# Mutating a nanobody against a Mesonia dehydratase

The target is 3-hydroxyacyl-[acyl-carrier-protein] dehydratase from Mesonia.

Target sequence: MLLHQFTSLISEQKETNSLTSVLKINANHEIFEGHFPGQPVTPGVVLIQLFKEEAERFYSKSFKIEQTNQAKFLAVVNPQENNEIELQSVFLEKEDQIQLTGKALQKNNVVLKLKLILKPL

Starting nanobody, numbered sequentially along its chain: QVQLVESGGGVVQAGGSLRLSCAASGSNFSAIIMAWYRQAPGNVRRLVAAINLEFGFTNYEDSVRGRFTISRDNAENTVSLQMNSLKPEDTAIYYCNVLYLDLDRARFGRSWGQGTQVTVSS

Predicted starting complex, target first:
């Protein structure tokens, strides 16, 4: 997937119904060029996509986002200031859906909280 | 593909004003950054103004700072460029650009408008 070239996996810890991953953001990615010199800002929609990809890695199958609930962006993710981000995901399986409860952190500060409803493709 | 439709160009006397508009449309995408570029005859296309659609950050070319304002209009995926105190040097074709995420393919994309002429007479 072309979005994977945006980040690389540093570490992960799998549990029965949760996944904690540390990702490195490519601060030199082309999407940061030209428009805001010295102020690269990771788009929130990209962060949401990264959580879907956490579920896809955890379950080894493809999903679509059926619903994004309770997304709260608490801080800007500037990869030139800090290019590491921790994604904590907790999964609850209901019928044919997965409920993902997620937190993204930088240096122990929560930068994003969300819930996703995912359906298998 | 995301398509862009520009409007609002025209002919105006120096000191006058124009407002450009650009709307992005397509299926299952999220617009991230929209920008205006301009190209005068014999010159390269250069950034005029950009806006981050999510957070509202803006950036301007030095020669237009204080005279031009980029903003989001009432409709999502639409941006405007308010151009005040126009000078003959602002004469150019103005192009809209969008950086977006294609949600079906999980790929970044860029699209350009066809351009709209702005002519500022002395």
């Amino acid at each position: 997937m072309l979005l994977h070239q945006f980040t690389s996996l540093i570490s992960e810890q799998k549990e029965t119904n949760s996944l904690t991953s540390v990702l490195k953001i490519n601060a030199n990615h082309e999407i940061f060029e030209g428009h805001f010199p010295g102020q690269p800002v990771t788009p929130g929609v990209v962060l949401i996509q990264l959580f879907k990809e956490e579920a896809e890695r955890f379950y080894s199958k493809s999903f679509k986002i059926e619903q994004t609930n309770q997304a709260k962006f608490l801080a800007v993710v500037n990869p030139q200031e800090n290019n590491e981000i921790e994604l904590q995901s907790v999964f609850l399986e209901k019928e044919d859906q997965i409920q993902l409860t997620g937190k993204a952190l930088q240096k122990n500060n929560v930068v994003l909280k969300l819930k996703l409803i995912l359906k298998p493709l | 593909q995301v398509q862009l439709v520009e409007s609002g160009g025209g002919v105006v006397q120096a000191g006058g004003s124009l407002r450009l508009s650009c709307a992005a449309s397509g299926s299952n995408f999220s617009a991230i950054i929209m920008a205006w570029y301009r190209q005068a005859p014999g010159n390269v296309r250069r950034l005029v103004a950009a806006i981050n659609l999510e957070f509202g950050f803006t950036n301007y070319e030095d020669s237009v700072r204080g005279r031009f304002t980029i903003s989001r209009d009432n409709a999502e995926n639409t941006v405007s460029l308010q151009m005040n105190s126009l000078k003959p040097e602002d004469t150019a074709i103005y192009y809209c650009n969008v950086l977006y995420l294609d949600l079906d393919r999980a790929r970044f994309g860029r699209s350009w408008g066809q351009g709209t002429q702005v002519t500022v007479s002395s």

All structures and binding effects here are computed rather than measured, so they may be mistaken.

## Round 1: I33P/F57W

Does I33P/F57W damage the interface? No, it is predicted to benefit binding, and this design becomes the current lead.

In the binder's CDR1, P33 keeps isoleucine's contacts with target H35 and F36. In CDR2, W57 still lies against target F36 and V41, and its larger ring also reaches V76. Binder N52 gains a hydrogen bond to target H35, while binder F55 leaves target V41. Broader hydrophobic cover and a stiffer CDR1 may both help, though this round cannot separate them.

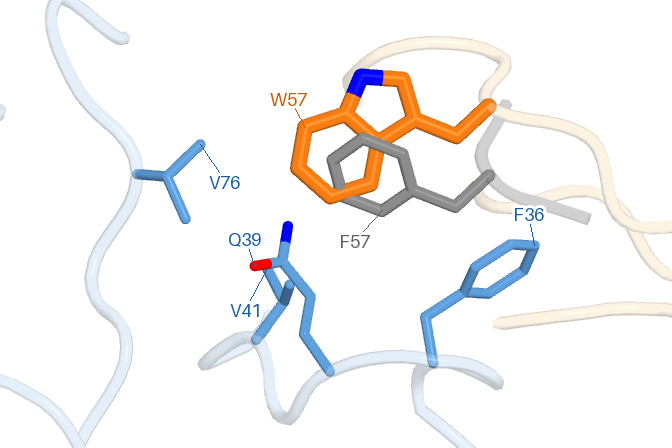
F57W is shown with the old side chain in gray, the new one in orange, and target F36, Q39, V41 and V76 in blue. Dashes in these pictures mark polar contacts in a single prediction; the description keeps to bonds found in a majority of the models.

## Round 2: E54V

Does E54V strengthen the binder's hold on the target? No, predicted binding gets far weaker, and the current lead stays.

Binder E54, in CDR2, hydrogen-bonds to the backbone of target G44 and V45. With valine there, the binder cannot be placed reliably on the target. A carboxylate can accept hydrogen bonds from backbone amides and valine's side chain cannot, which suggests that E54 is an anchor.

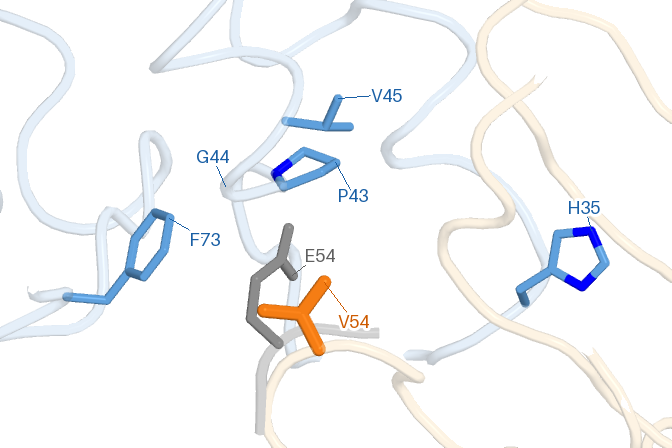
E54V is shown beside target H35, P43, G44, V45 and F73.

## Round 3: N59S

Is N59S bad news for binding? No, predicted binding rises, and the current lead now carries I33P/F57W/N59S.

Serine at this CDR2 position touches target F36 and P37, just as asparagine does. Elsewhere, binder A106 picks up target M1, and binder P33 loses target F36. The smaller side chain may fit more comfortably against the target loop, but the contacts alone do not explain the gain.

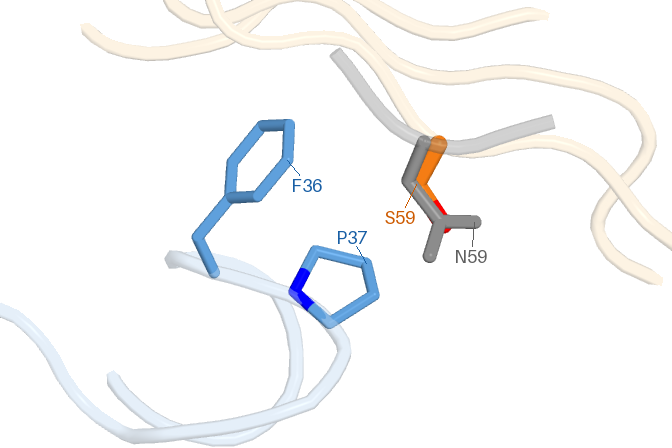
N59S is shown next to target F36 and P37.

## Round 4: W57L

Does W57L improve binding, or is it a liability? It is a predicted liability, so W57 stays.

In the current lead, tryptophan spans target F36 and V41, whereas leucine reaches only F36. Binder F55 gains target V76, evidently without making up the difference. Both side chains are hydrophobic, so this patch seems to reward the breadth of the indole ring.

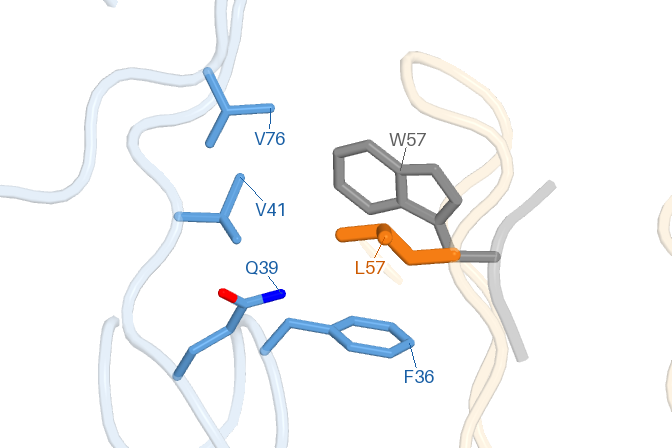
W57L is shown with target F36, Q39, V41 and V76.

## Round 5: W57L/L101F

Does W57L/L101F sacrifice binding strength? Yes, computed strength drops, and neither mutation is kept.

Binder L57 again misses target V41. In CDR3, L101 touches target V45 and Q49, and phenylalanine adds L3 and V46, while binder F108 loses target L2. The wider reach of F101 does not rescue a design carrying W57L.

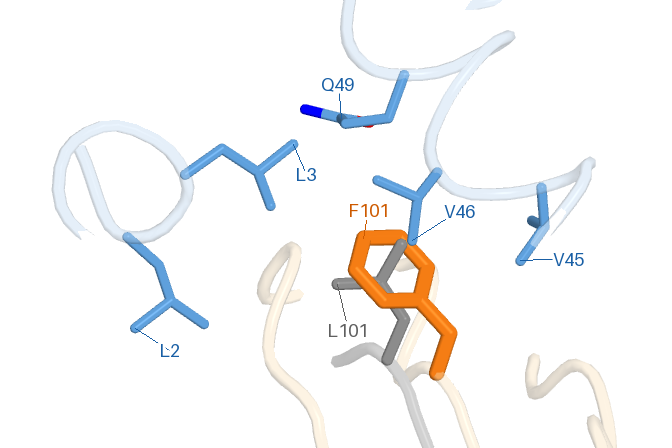
L101F is shown among target L2, L3, V45, V46 and Q49.

## Round 6: L101V/R110Q

Suppose L101V/R110Q is introduced. What happens to binding? It is expected to weaken sharply, leaving the current lead in place.

Where binder L101 rests on target V45 and Q49, the shorter valine only grazes V45 and V46. Also in CDR3, R110 brushes target E30, but glutamine makes no lasting contact. Looser hydrophobic packing, loss of a positive charge near an acidic residue, or both could be responsible.

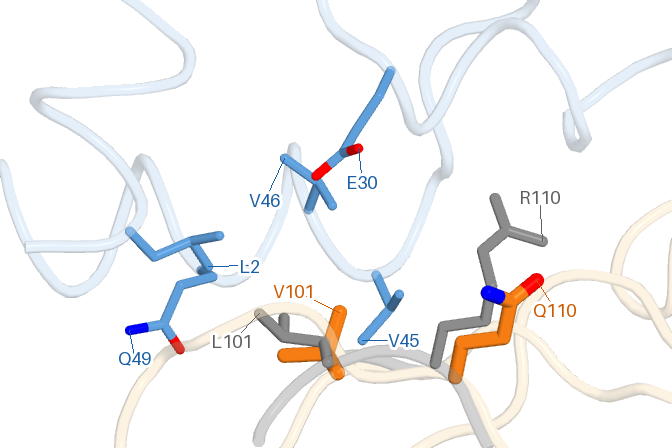
L101V and R110Q are shown with target L2, E30, V45, V46 and Q49.

## Round 7: N52Q/L101F

Does N52Q/L101F harm the interface? Yes, modelled binding suffers, and the pair is dropped.

Glutamine at CDR2 position 52 keeps asparagine's hydrogen bond to target H35 and its contact with F36, and also leans against H35. Binder F101 adds target V46. However, binder E54 loses its hydrogen bond to the backbone of target V45. The extra bulk may disturb that anchor, though each mutation's share is unclear.

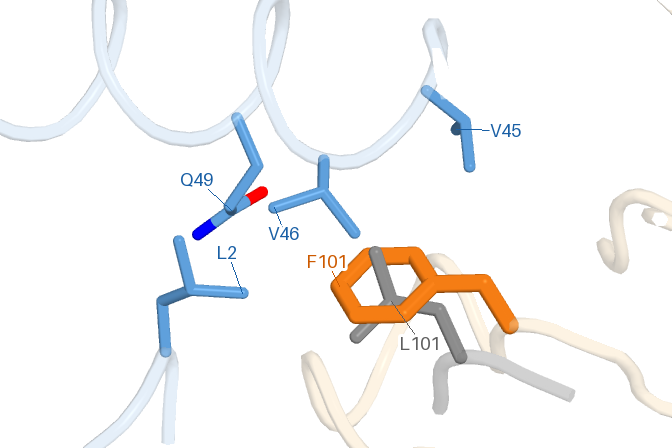
L101F is shown beside target L2, V45, V46 and Q49.

## Round 8: S30R/E54I

Does S30R/E54I tighten the binder's grip? No, binding is predicted to be much weaker, and the current lead stands.

In the current lead, S30 of CDR1 touches target V45, and binder E54 bonds to the backbone of target G44 and V45. The mutant has no dependable modelled position. Isoleucine cannot make glutamate's hydrogen bonds, echoing round 2, although a bulky arginine beside target V45 may also contribute.

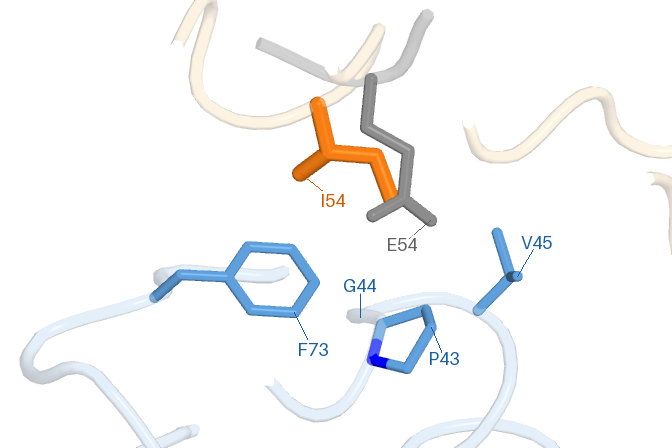
E54I is shown near target P43, G44, V45 and F73.

## Round 9: W57M/L99Y

Is W57M/L99Y bad news for binding? Yes, predicted binding suffers badly, so neither mutation goes forward.

Binder M57 still reaches target F36 and V41, but lacks tryptophan's flat face. In CDR3, L99 touches target I31; tyrosine adds H29 and E30 and hydrogen-bonds to the latter. Meanwhile binder S59 loses target P37, and binder L101 loses target V45. The new contacts may come at the cost of the overall fit, but neither mutation is isolated.

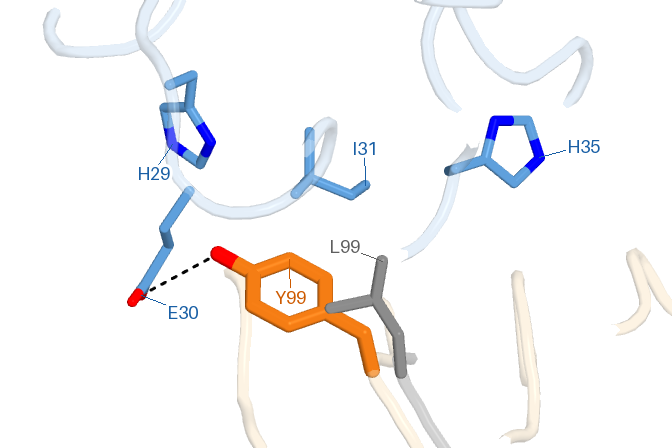
L99Y is shown with target H29, E30, I31 and H35.

## Round 10: L101F

Is L101F alone an improvement or a liability? It is a liability in the prediction, and L101 stays.

Phenylalanine keeps leucine's contacts with target V45 and Q49 and adds V46. Yet binder E54 no longer nestles against target G44, and binder A106 leaves target M1. The ring may be too bulky for this helical surface, which could also account for part of the losses in rounds 5 and 7.

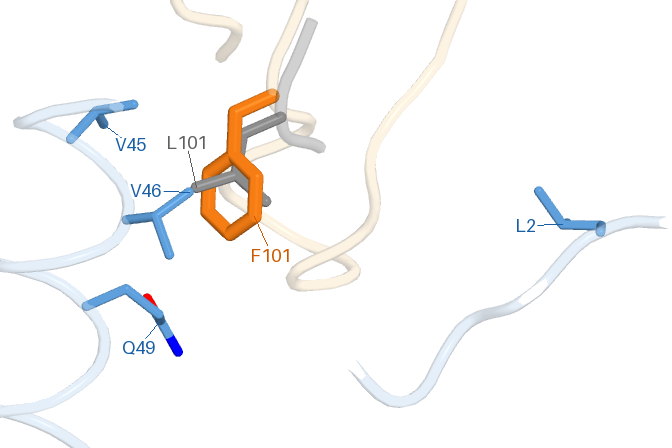
L101F is shown against target L2, V45, V46 and Q49.

## Round 11: S30I/F108Q

Does S30I/F108Q give up binding strength? Yes, predicted strength falls, and the current lead is unchanged.

Binder I30 touches target V45, as serine does. In CDR3, F108 sits among target L2, F6, H29, I31 and V46. Of these, glutamine keeps only H29, while adding a hydrogen bond to target E30. Leaving that largely hydrophobic pocket unfilled is a plausible cause, though S30I may share the blame.

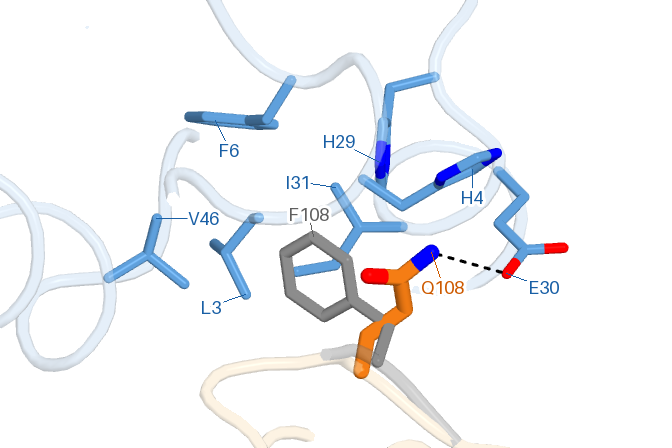
F108Q is shown among target L3, H4, F6, H29, E30, I31 and V46.

## Round 12: P33I/S59N

Suppose P33I/S59N restores the starting residues at both positions. How does binding respond? It is expected to weaken greatly, so P33 and S59 remain.

Binder I33 touches target F36 as well as H35. Binder N59 trades contact with target P37 for a hydrogen bond to the H35 backbone, and the binder's framework Y37 also bonds to H35. However, binder N52 loses its bond to that histidine, and binder I32 loses touch with it. Which residues hold H35 may matter more than how many. The drop looks larger than the gain in round 3, hinting that P33 also contributes.

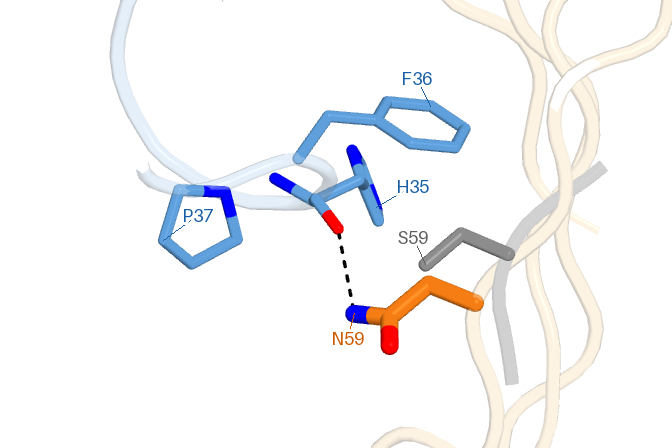
S59N is shown beside target H35, F36 and P37.

## Round 13: I32L/I51P

Does I32L/I51P damage the interface? Yes, binding is predicted to suffer, and the pair is set aside.

Binder I32, in CDR1, bridges target H35, P43 and V45, while leucine retains only V45. CDR2 position 51 skims target F36 with either residue. The binder shifts, breaking the hydrogen bonds from its N52 to target H35 and from its E54 to the target V45 backbone. Leucine's different branching or proline's backbone constraint could cause the movement.

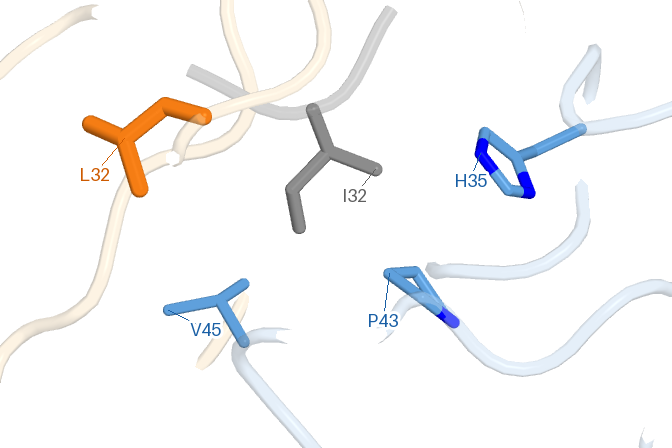
I32L is shown with target H35, P43 and V45.

## Round 14: S59I

Does S59I strengthen the hold on the target? No, computed binding gets weaker, and S59 is retained.

Isoleucine touches target F36 and P37 just as serine does, so the contacts offer no explanation. Since serine outperforms both asparagine and isoleucine, small size may be what suits this spot.

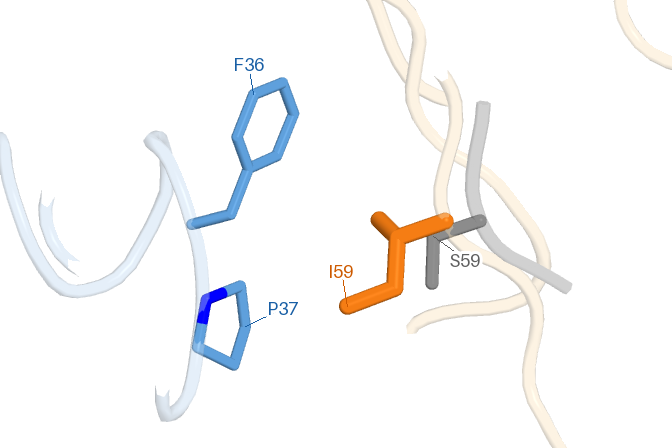
S59I is shown next to target F36 and P37.

## Round 15: P33R/E54M

Does P33R/E54M spell trouble for binding? Yes, predicted binding falls steeply, and the current lead holds.

Binder P33 ordinarily rests on target H35, and binder E54 bonds to the backbone of target G44 and V45. With both replaced, no trustworthy arrangement of the complex emerges. Methionine has length but no carboxylate, consistent with the other losses at position 54, though arginine could also crowd target H35.

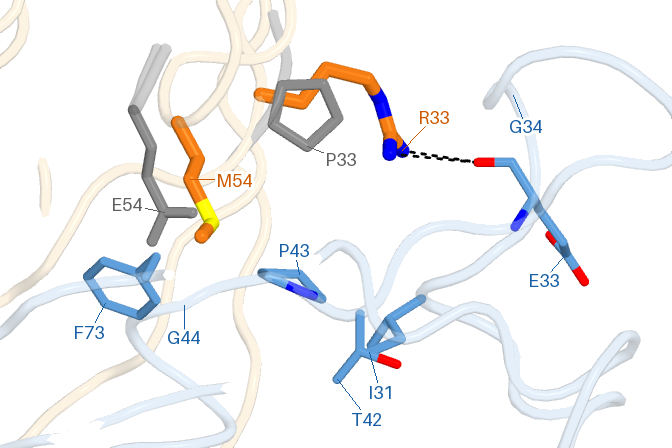
E54M and P33R are shown with target I31, E33, G34, T42, P43, G44 and F73.

## Round 16: N52E/W57F

Does N52E/W57F help binding or hinder it? It is predicted to hinder it, and neither mutation is adopted.

Binder E52 preserves the hydrogen bond to target H35 and the contact with F36, and binder F57 still meets target F36 and V41. These similar contacts leave the loss largely unexplained. The smaller ring at 57 or the added length and charge at 52 may fit less well.

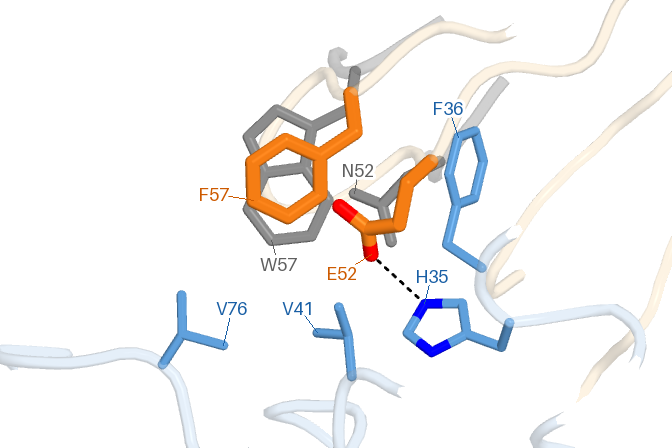
W57F and N52E are shown beside target H35, F36, V41 and V76.

## Round 17: L99E/R105Y

Does L99E/R105Y sacrifice binding strength? No, predicted strength improves, and both mutations join the current lead.

Binder E99 keeps leucine's contact with target I31, reaches G34 and hydrogen-bonds to its backbone. Also in CDR3, R105 only brushes target M1, and tyrosine finds no stable partner. Binder R110 gains a salt bridge with target E33. These polar links plausibly explain the gain, although an indirect effect of Y105 cannot be excluded.

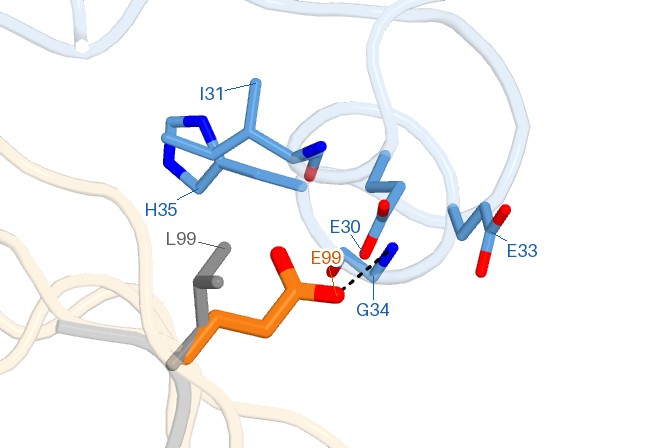
L99E is shown among target E30, I31, E33, G34 and H35.

## The resulting design

The best design overall comes from round 17. It carries I33P/F57W/N59S/L99E/R105Y, has a confidently modelled interface, and is predicted to bind far better than the starting nanobody.

Final sequence: QVQLVESGGGVVQAGGSLRLSCAASGSNFSAIPMAWYRQAPGNVRRLVAAINLEFGWTSYEDSVRGRFTISRDNAENTVSLQMNSLKPEDTAIYYCNVEYLDLDYARFGRSWGQGTQVTVSS

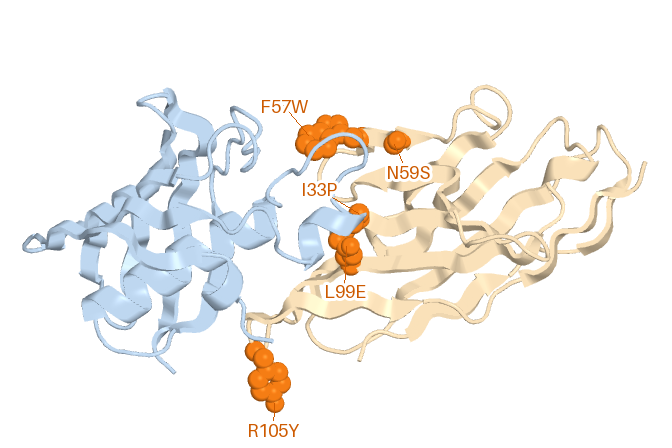
The whole final complex is shown with the target in pale blue, the binder in pale orange, and side chains that differ from the start as orange spheres.

## What this target wants from a binder

The predictions most clearly favor glutamate at binder position 54, hydrogen-bonded to the backbone of target G44 and V45. Every design with a hydrophobic replacement there loses a reliable binding position.

Around the target loop holding H35, F36 and P37, they favor a branched isoleucine at binder position 32, a compact proline at 33, an asparagine at 52 that bonds to H35, and a small serine at 59. Binder position 57 does best with a broad tryptophan ring over target F36, V41 and V76.

In the binder's CDR3, they favor a medium-sized leucine at 101 against target V45 and an aromatic F108 beside target H29 and I31. Binder E99 and R110 add polar links to the target G34 backbone and E33, respectively. Support for binder positions 32, 33, 52, 99, 108 and 110 comes from paired mutations and is less certain.

The predictions argue against removing the carboxylate at binder position 54, shrinking 57, or enlarging 59 or 101. Extra contacts appear to be a poor trade when they disturb the binder's hold on target H35, G44 and V45.